How does a small helical protein hold on to a surface where greasy side chains lie among long, positively charged ones? That is the problem posed by this site on a DUF1971 domain-containing protein from Alteraurantiacibacter. Its strands, loops and short helical stretch mix isoleucine, leucine and phenylalanine with arginine and lysine, whose charged tips are costly to remove from water.

The target sequence: MSDEFGTSQVPENLQALREIGPFNADTIPRGLLAEHRLKPGRWARLCLSEGELDFVWDDGSNTSEHLVAPAVIMVPPERPHHLELMGDISVTITFMAEPETTTD

The starting design, a 79-residue minibinder: SRVREILKKGFRDFIALANRFGGYPPNFLDLYAKLQAAAESGSFELFKKYVREFVKDYPKEQREAAERLLEELEKLVKQ

Predicted starting complex, target first:
């Protein structure tokens, strides 16, 4: 049984697909504040430019990261998480794709 | 353009509406991005498609609220 997630291993060749935001506390989609996850092969770069928030992993580890602007966290595929807000924020999210492995 | 501004406001209004619904569909990130792109490109047809997809599994009253928002946007777009 192998349930390990590499939370610090970010592939070097991620391709930016699109960006959403900036969000404040009033405009942030509620789905980001409830457990969700990215599709396989998809990463996100969460950039916090104002305020502070907790990034909470919902994978049973009960770990969280407290972010204070300016901050960036990379979100891996498939790992469940959500955000918790303590006040207003400015957050931008860039969705990224893993490169194809057709070379070599 | 005038249609892009109408749809950008409609997009904000739709997200505010969806935030009151009590839950987002599992594919909400993809749909959010598609709605944003449709509004920025001025495509009301794509915007309608993605709103309807977003709310397809919501209770009837909430789906009807989304349809009323789309009806109001259509009036503005066609003025």
């Amino acid at each position: 049984m192998s349930d390990e997630f590499g939370t610090s291993q970010v592939p070097e060749n991620l391709q930016a697909l699109r960006e959403i935001g900036p969000f404040n506390a009033d405009t942030i989609p509620r789905g980001l504040l409830a457990e969700h996850r990215l599709k396989p092969g998809r990463w996100a770069r969460l950039c916090l430019s104002e305020g502070e928030l907790d990034f909470v992993w919902d994978d049973g580890s009960n770990t969280s990261e407290h972010l204070v602007a300016p901050a960036v966290i990379m979100v891996p595929p498939e790992r469940p998480h959500h955000l918790e807000l303590m006040g207003d924020i400015s957050v931008t999210i860039t969705f990224m794709a893993e490169p194809e492995t057709t070379t070599d | 353009s005038r249609v892009r501004e109408i749809l950008k406001k409609g997009f904000r209004d739709f997200i505010a509406l969806a935030n009151r619904f009590g839950g987002y569909p599992p594919n909400f990130l993809d749909l959010y991005a598609k709605l944003q792109a449709a509004a920025e490109s001025g495509s009301f047809e794509l915007f309608k498609k993605y709103v309807r997809e977003f709310v397809k599994d919501y209770p009837k009253e909430q789906r009807e609220a989304a349809e009323r928002l789309l009806e109001e946007l259509e009036k503005l777009v066609k003025q």

Every structure and binding effect described here is computed, not measured. Each trial makes replacements in the reference, meaning the best design so far, and is compared with it.

Trial 1, N19D/F21L, is predicted to impair binding. In the starting design, N19 in the binder's first helix hydrogen-bonds to the backbone of target I28 and R30, while binder F21 has no steady partner. The variant cannot be placed reliably on the target. Aspartate lacks asparagine's donor group, which might matter, but the smaller residue at 21 could also be responsible.

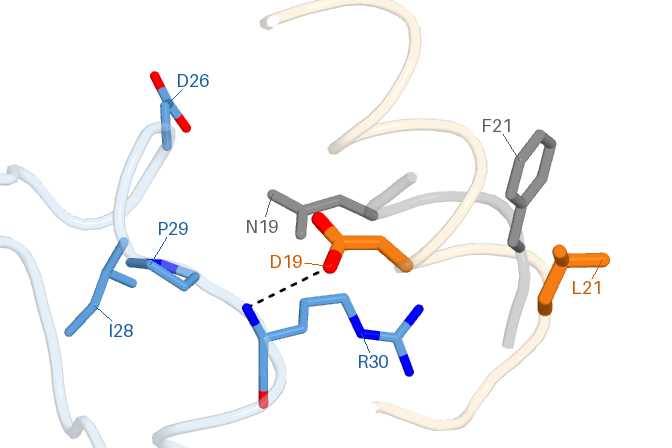
N19D/F21L near target I28, P29 and R30, with old side chains in gray, new ones in orange and target residues in blue. These views use one predicted model apiece and draw its polar contacts as dashes; the discussion ignores those that don't recur across predictions.

With N19D/P26L/N27Y/D30E in trial 2, predicted affinity is much higher. The pose shifts, and two previously idle positions in the binder's loop engage: L26 lies against target R37 and forms a backbone-to-backbone hydrogen bond with it, while Y27 covers target R37, L38 and K39. In the binder's second helix, D30 had a salt bridge to target K39, whereas the longer E30 rests against K39 and F95. Binder D19 still touches target R30 but loses the hydrogen bonds.

Broader packing along the target's loop plausibly outweighs the lost polar bonds, though no single replacement can take the credit. All four are carried into the new reference.

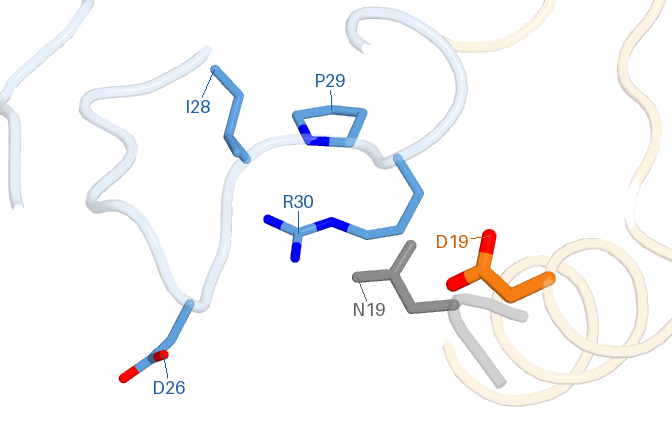
N19D beside target D26, I28, P29 and R30.

Trial 3 makes Y24L/R52K, which is predicted to be highly deleterious. Binder Y24 had rested on target R30 and G31, while binder R52 had no lasting contact, and no dependable pose remains. Glycine leaves backbone exposed for a flat ring to cover, so branched leucine may be a poor substitute for tyrosine here.

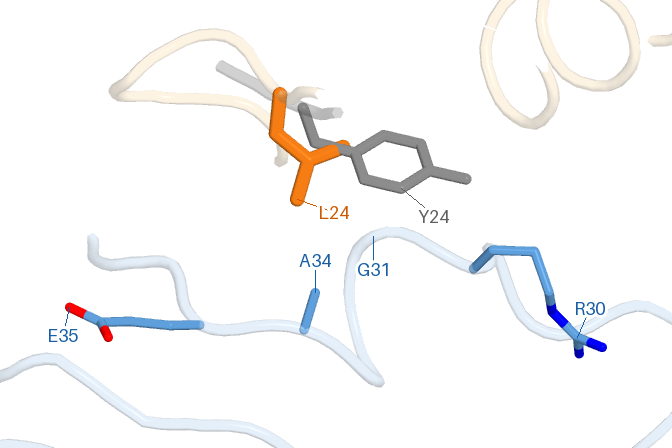
Y24L with target R30, G31, A34 and E35.

R12A/L26P/F28M/E71K, in trial 4, is far inferior by the score. Binder P26 keeps the backbone hydrogen bond to target R37 but loses leucine's packing. Binder F28 had covered target P29, G31 and L32, and M28 trades P29 for H36. Binder positions 12 and 71 stay out of contact. Losing an aromatic ring against the target's proline is a plausible cost, although it is not tested alone.

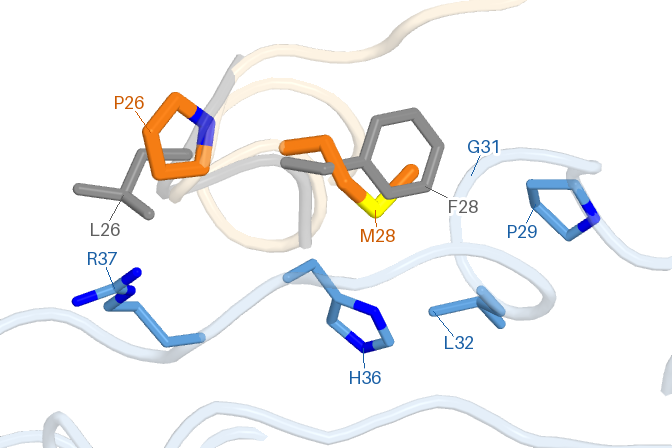
F28M and L26P with target P29, G31, L32, H36 and R37.

In trial 5, Y27A/E30I gives much lower predicted affinity. The original pair had together contacted target R37, L38, K39 and F95, and the variant has no trustworthy placement. Alanine removes the ring, and isoleucine removes a negative charge beside the target's lysine. Either could loosen the hold on this loop.

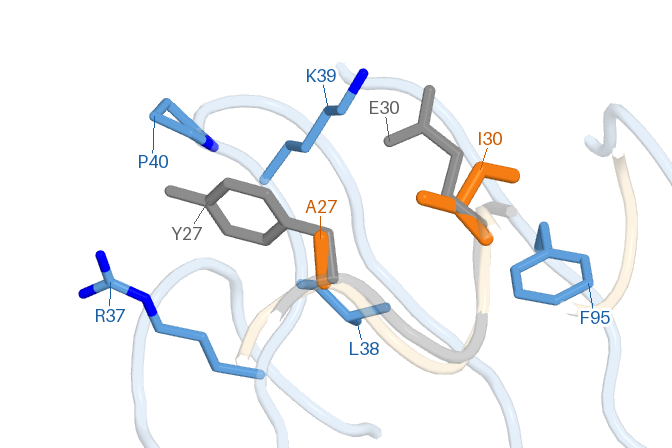
E30I and Y27A near target R37, L38, K39 and F95.

Trial 6, L26S/Y27I/Q36N, is predicted to be severely damaging. It shrinks both binder side chains that lie against target R37, and shortens binder Q36, which had hydrogen-bonded to target R18. Lost surface and lost reach are reasonable suspects, but the modelled complex is too uncertain to show new contacts.

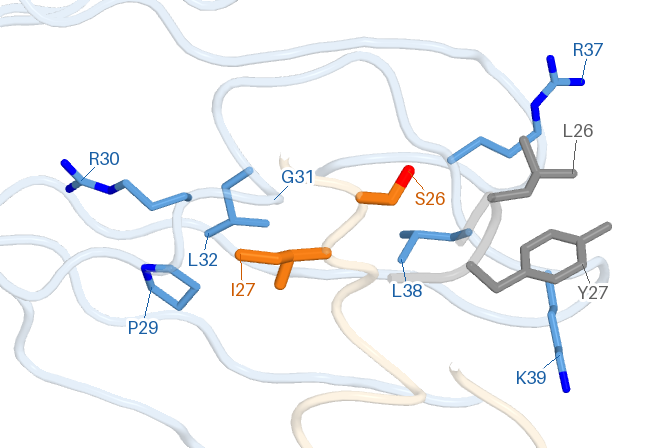
Y27I and L26S laid onto the reference pose, near target R37, L38 and K39.

The combination L26P/L31R/K60E in trial 7 is predicted to be neutral, and the reference stays. This time binder P26 loses both the packing and the hydrogen bond with target R37, while binder positions 31 and 60 make no steady contact before or after. Elsewhere, binder L29 exchanges target L38 for I20, binder A33 gains target F95, and binder F28 loses target L32. Binder K34 also no longer sits near the like charge of target K39. Leucine at 26 thus appears dispensable, at least when other contacts adjust.

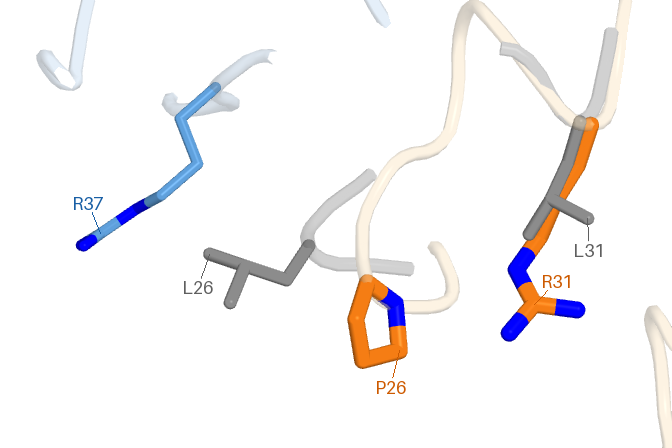
L26P and L31R with target R37.

Trial 8 applies L26P/Y27N/E30D, and predicted affinity falls sharply. This restores the starting sequence except for D19, and no reliable pose is found. Since proline at 26 was tolerated in trial 7, the likelier cause is the loss of binder Y27 and E30, whose shorter substitutes offer less surface to the target around K39.

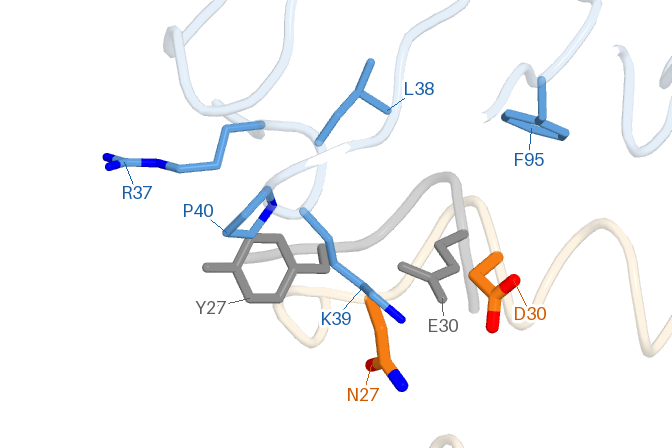
E30D and Y27N beside target R37, L38, K39 and F95.

Y24I/F28T/Y32M, in trial 9, is predicted to impair binding greatly. These binder rings had covered the target stretch from P29 to L32, with binder Y32 also reaching target I20. Without them the binder finds no convincing position. The patch may need broad, flat side chains, though the three losses cannot be separated.

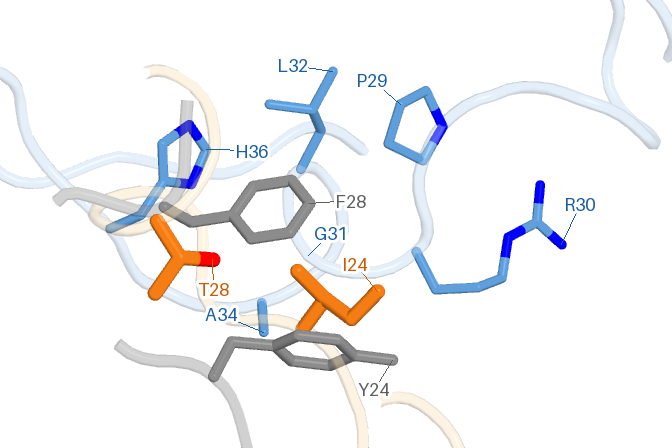
Y24I and F28T laid onto the reference pose, with target P29, R30, G31 and L32.

For trial 10, L26Y/F28K, the variant is much inferior by the score. Its pose is unresolved, so only the old contacts offer clues. Lysine would bring a charge to where binder F28 met nonpolar target P29 and L32, on an already positive site. Tyrosine may also fit less well than leucine against target R37.

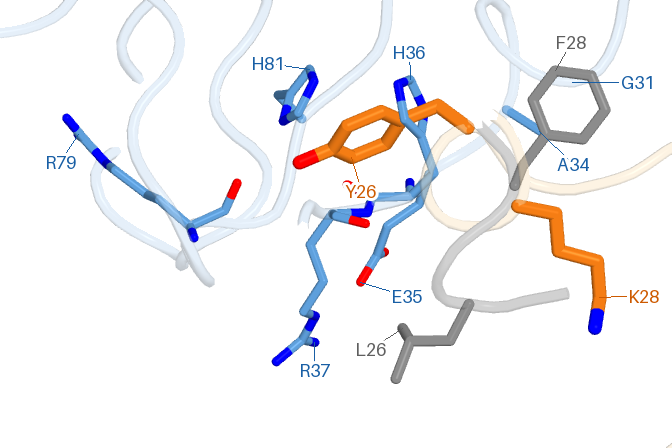
L26Y/F28K laid onto the reference pose, near target G31, H36 and R37.

Trial 11 pairs Y27A/E30N and is predicted to be strongly deleterious. Binder A27 still touches target K39 but no longer reaches R37 or L38. Binder N30 keeps the contacts with target K39 and F95, and even adds a hydrogen bond to the K39 backbone. That points toward the missing tyrosine ring, although losing glutamate's charge may contribute.

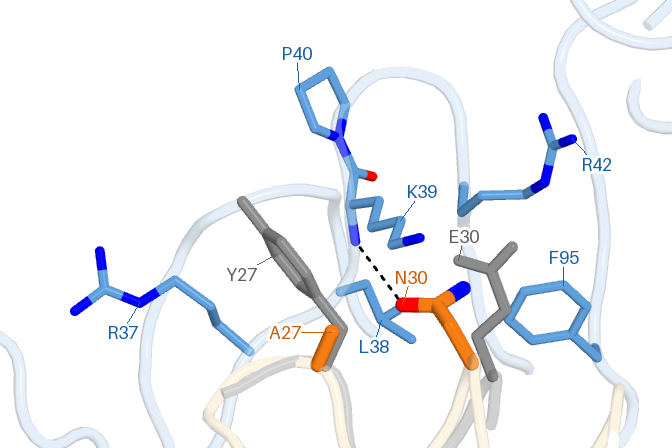
E30N and Y27A with target R37, L38, K39, R42 and F95.

In trial 12, L35I/E61P is predicted to improve binding. Neither position, in the binder's second and fourth helices respectively, holds a target contact before or after. Elsewhere, binder L29 moves from target L38 to I20, binder A33 gains target F95, and binder Q36 loses its packing against target R18. The effect is presumably indirect, and the contacts do not settle its cause. Both replacements join the reference.

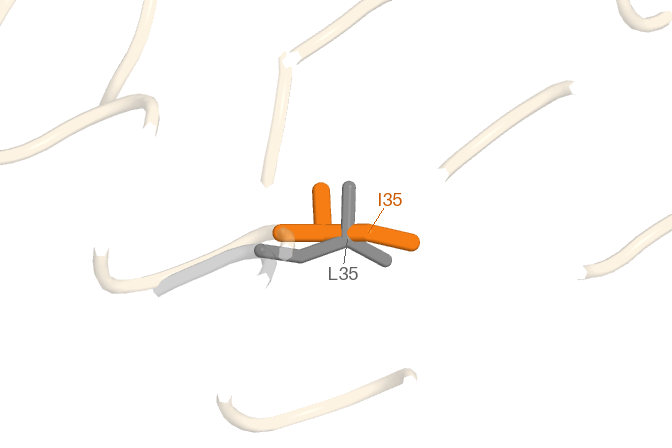
L35I, with no target residue close enough to be drawn.

Trial 13 introduces L26P/F28W/E30D/K60E, with far lower predicted affinity. In the current reference, binder E30 lies against target L38, K39, R42 and F95 and hydrogen-bonds to the K39 backbone. The shorter D30 reaches only K39, albeit with a salt bridge. Binder P26 loses target R37. The bulkier W28 keeps target P29 and G31 and adds L32, but its binder neighbor L29 loses target I20 and I93. A salt bridge apparently cannot make up for so much lost packing.

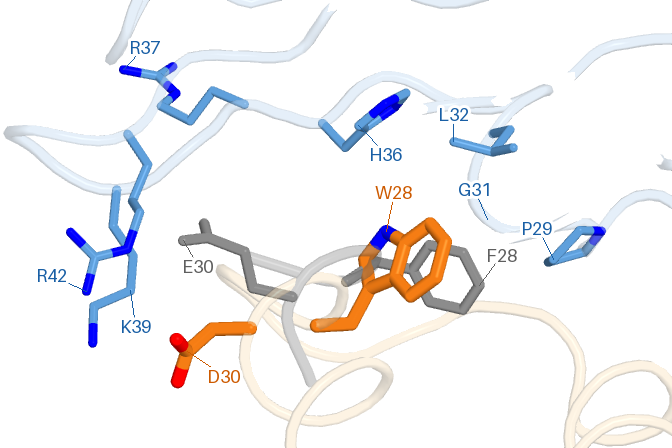
E30D and F28W with target P29, G31, L32, K39 and R42.

E30I/Y32V/Q36A/E40G, in trial 14, is predicted to be very damaging. All four sit in the binder's second helix. E30 had engaged the target around K39, Y32 had covered target I20 and P29, and Q36 and E40 had held target R18 by a hydrogen bond and a salt bridge. No credible pose survives. Besides removing those interactions, glycine and the beta-branched residues may weaken the helix itself.

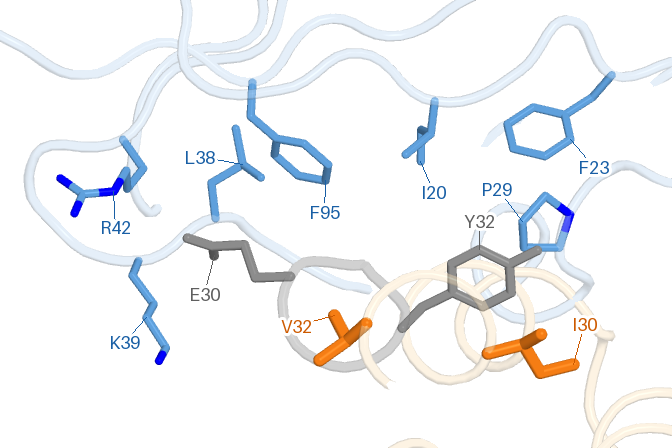
E30I and Y32V laid onto the reference pose, near target I20, P29, K39 and F95.

With V55L/Q62F/L76E in trial 15, predicted affinity drops steeply. These residues in the binder's third and fourth helices had no steady hold on the target, yet the variant cannot be placed with confidence. Contacts do not explain this, though disturbed packing within the binder is one possibility.

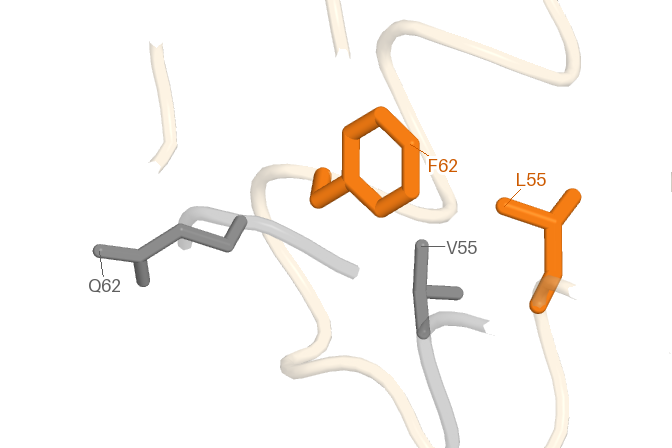
V55L and Q62F, with no target residue near enough to be drawn.

Trial 16, R12A/K34D/A66V, is predicted to be beneficial. Binder K34 had put a positive charge close to target K39, and the negative D34 only grazes that lysine. Binder positions 12 and 66 remain out of contact. Relief of repulsion is the simplest reading, although K34D is not isolated. All three replacements are kept.

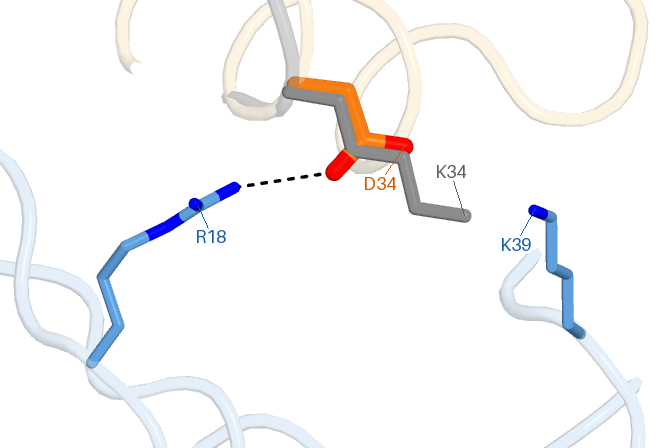
K34D with target R18 and K39.

The best design overall is that of trial 16, carrying R12A/N19D/P26L/N27Y/D30E/K34D/L35I/E61P/A66V. Its predicted affinity is far higher than that of the starting design, and its interface is modelled with confidence.

Its sequence: SRVREILKKGFADFIALADRFGGYPLYFLELYADIQAAAESGSFELFKKYVREFVKDYPKPQREAVERLLEELEKLVKQ

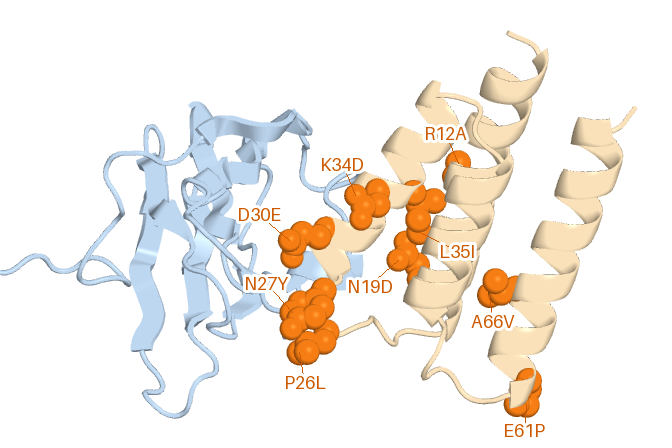
The final complex, with the target in pale blue, the binder in pale orange and side chains that differ from the start as orange spheres.

The predictions favor a binder that meets this target with a loop and the helix that follows it. Aromatic rings at binder positions 24, 28 and 32 cover the target from P29 to L32, while nonpolar binder L29 and A33 meet the strands around target F95. Along the target's loop from R37 to K39, the favored pair is a tyrosine at 27 and a glutamate at 30, long enough to reach target R42 and F95 as well. Leucine at 26 adds contact but appears less essential, and an acidic residue seems to suit position 34.

The predictions disfavor variants that strip away those rings, put a charge at 28 or shorten the side chain at 30, and they suggest keeping positive charge away from target K39. Positions outside the interface also need care, since replacements there move predicted affinity in both directions. Because every trial changes several residues, each of these preferences is an inference from combinations.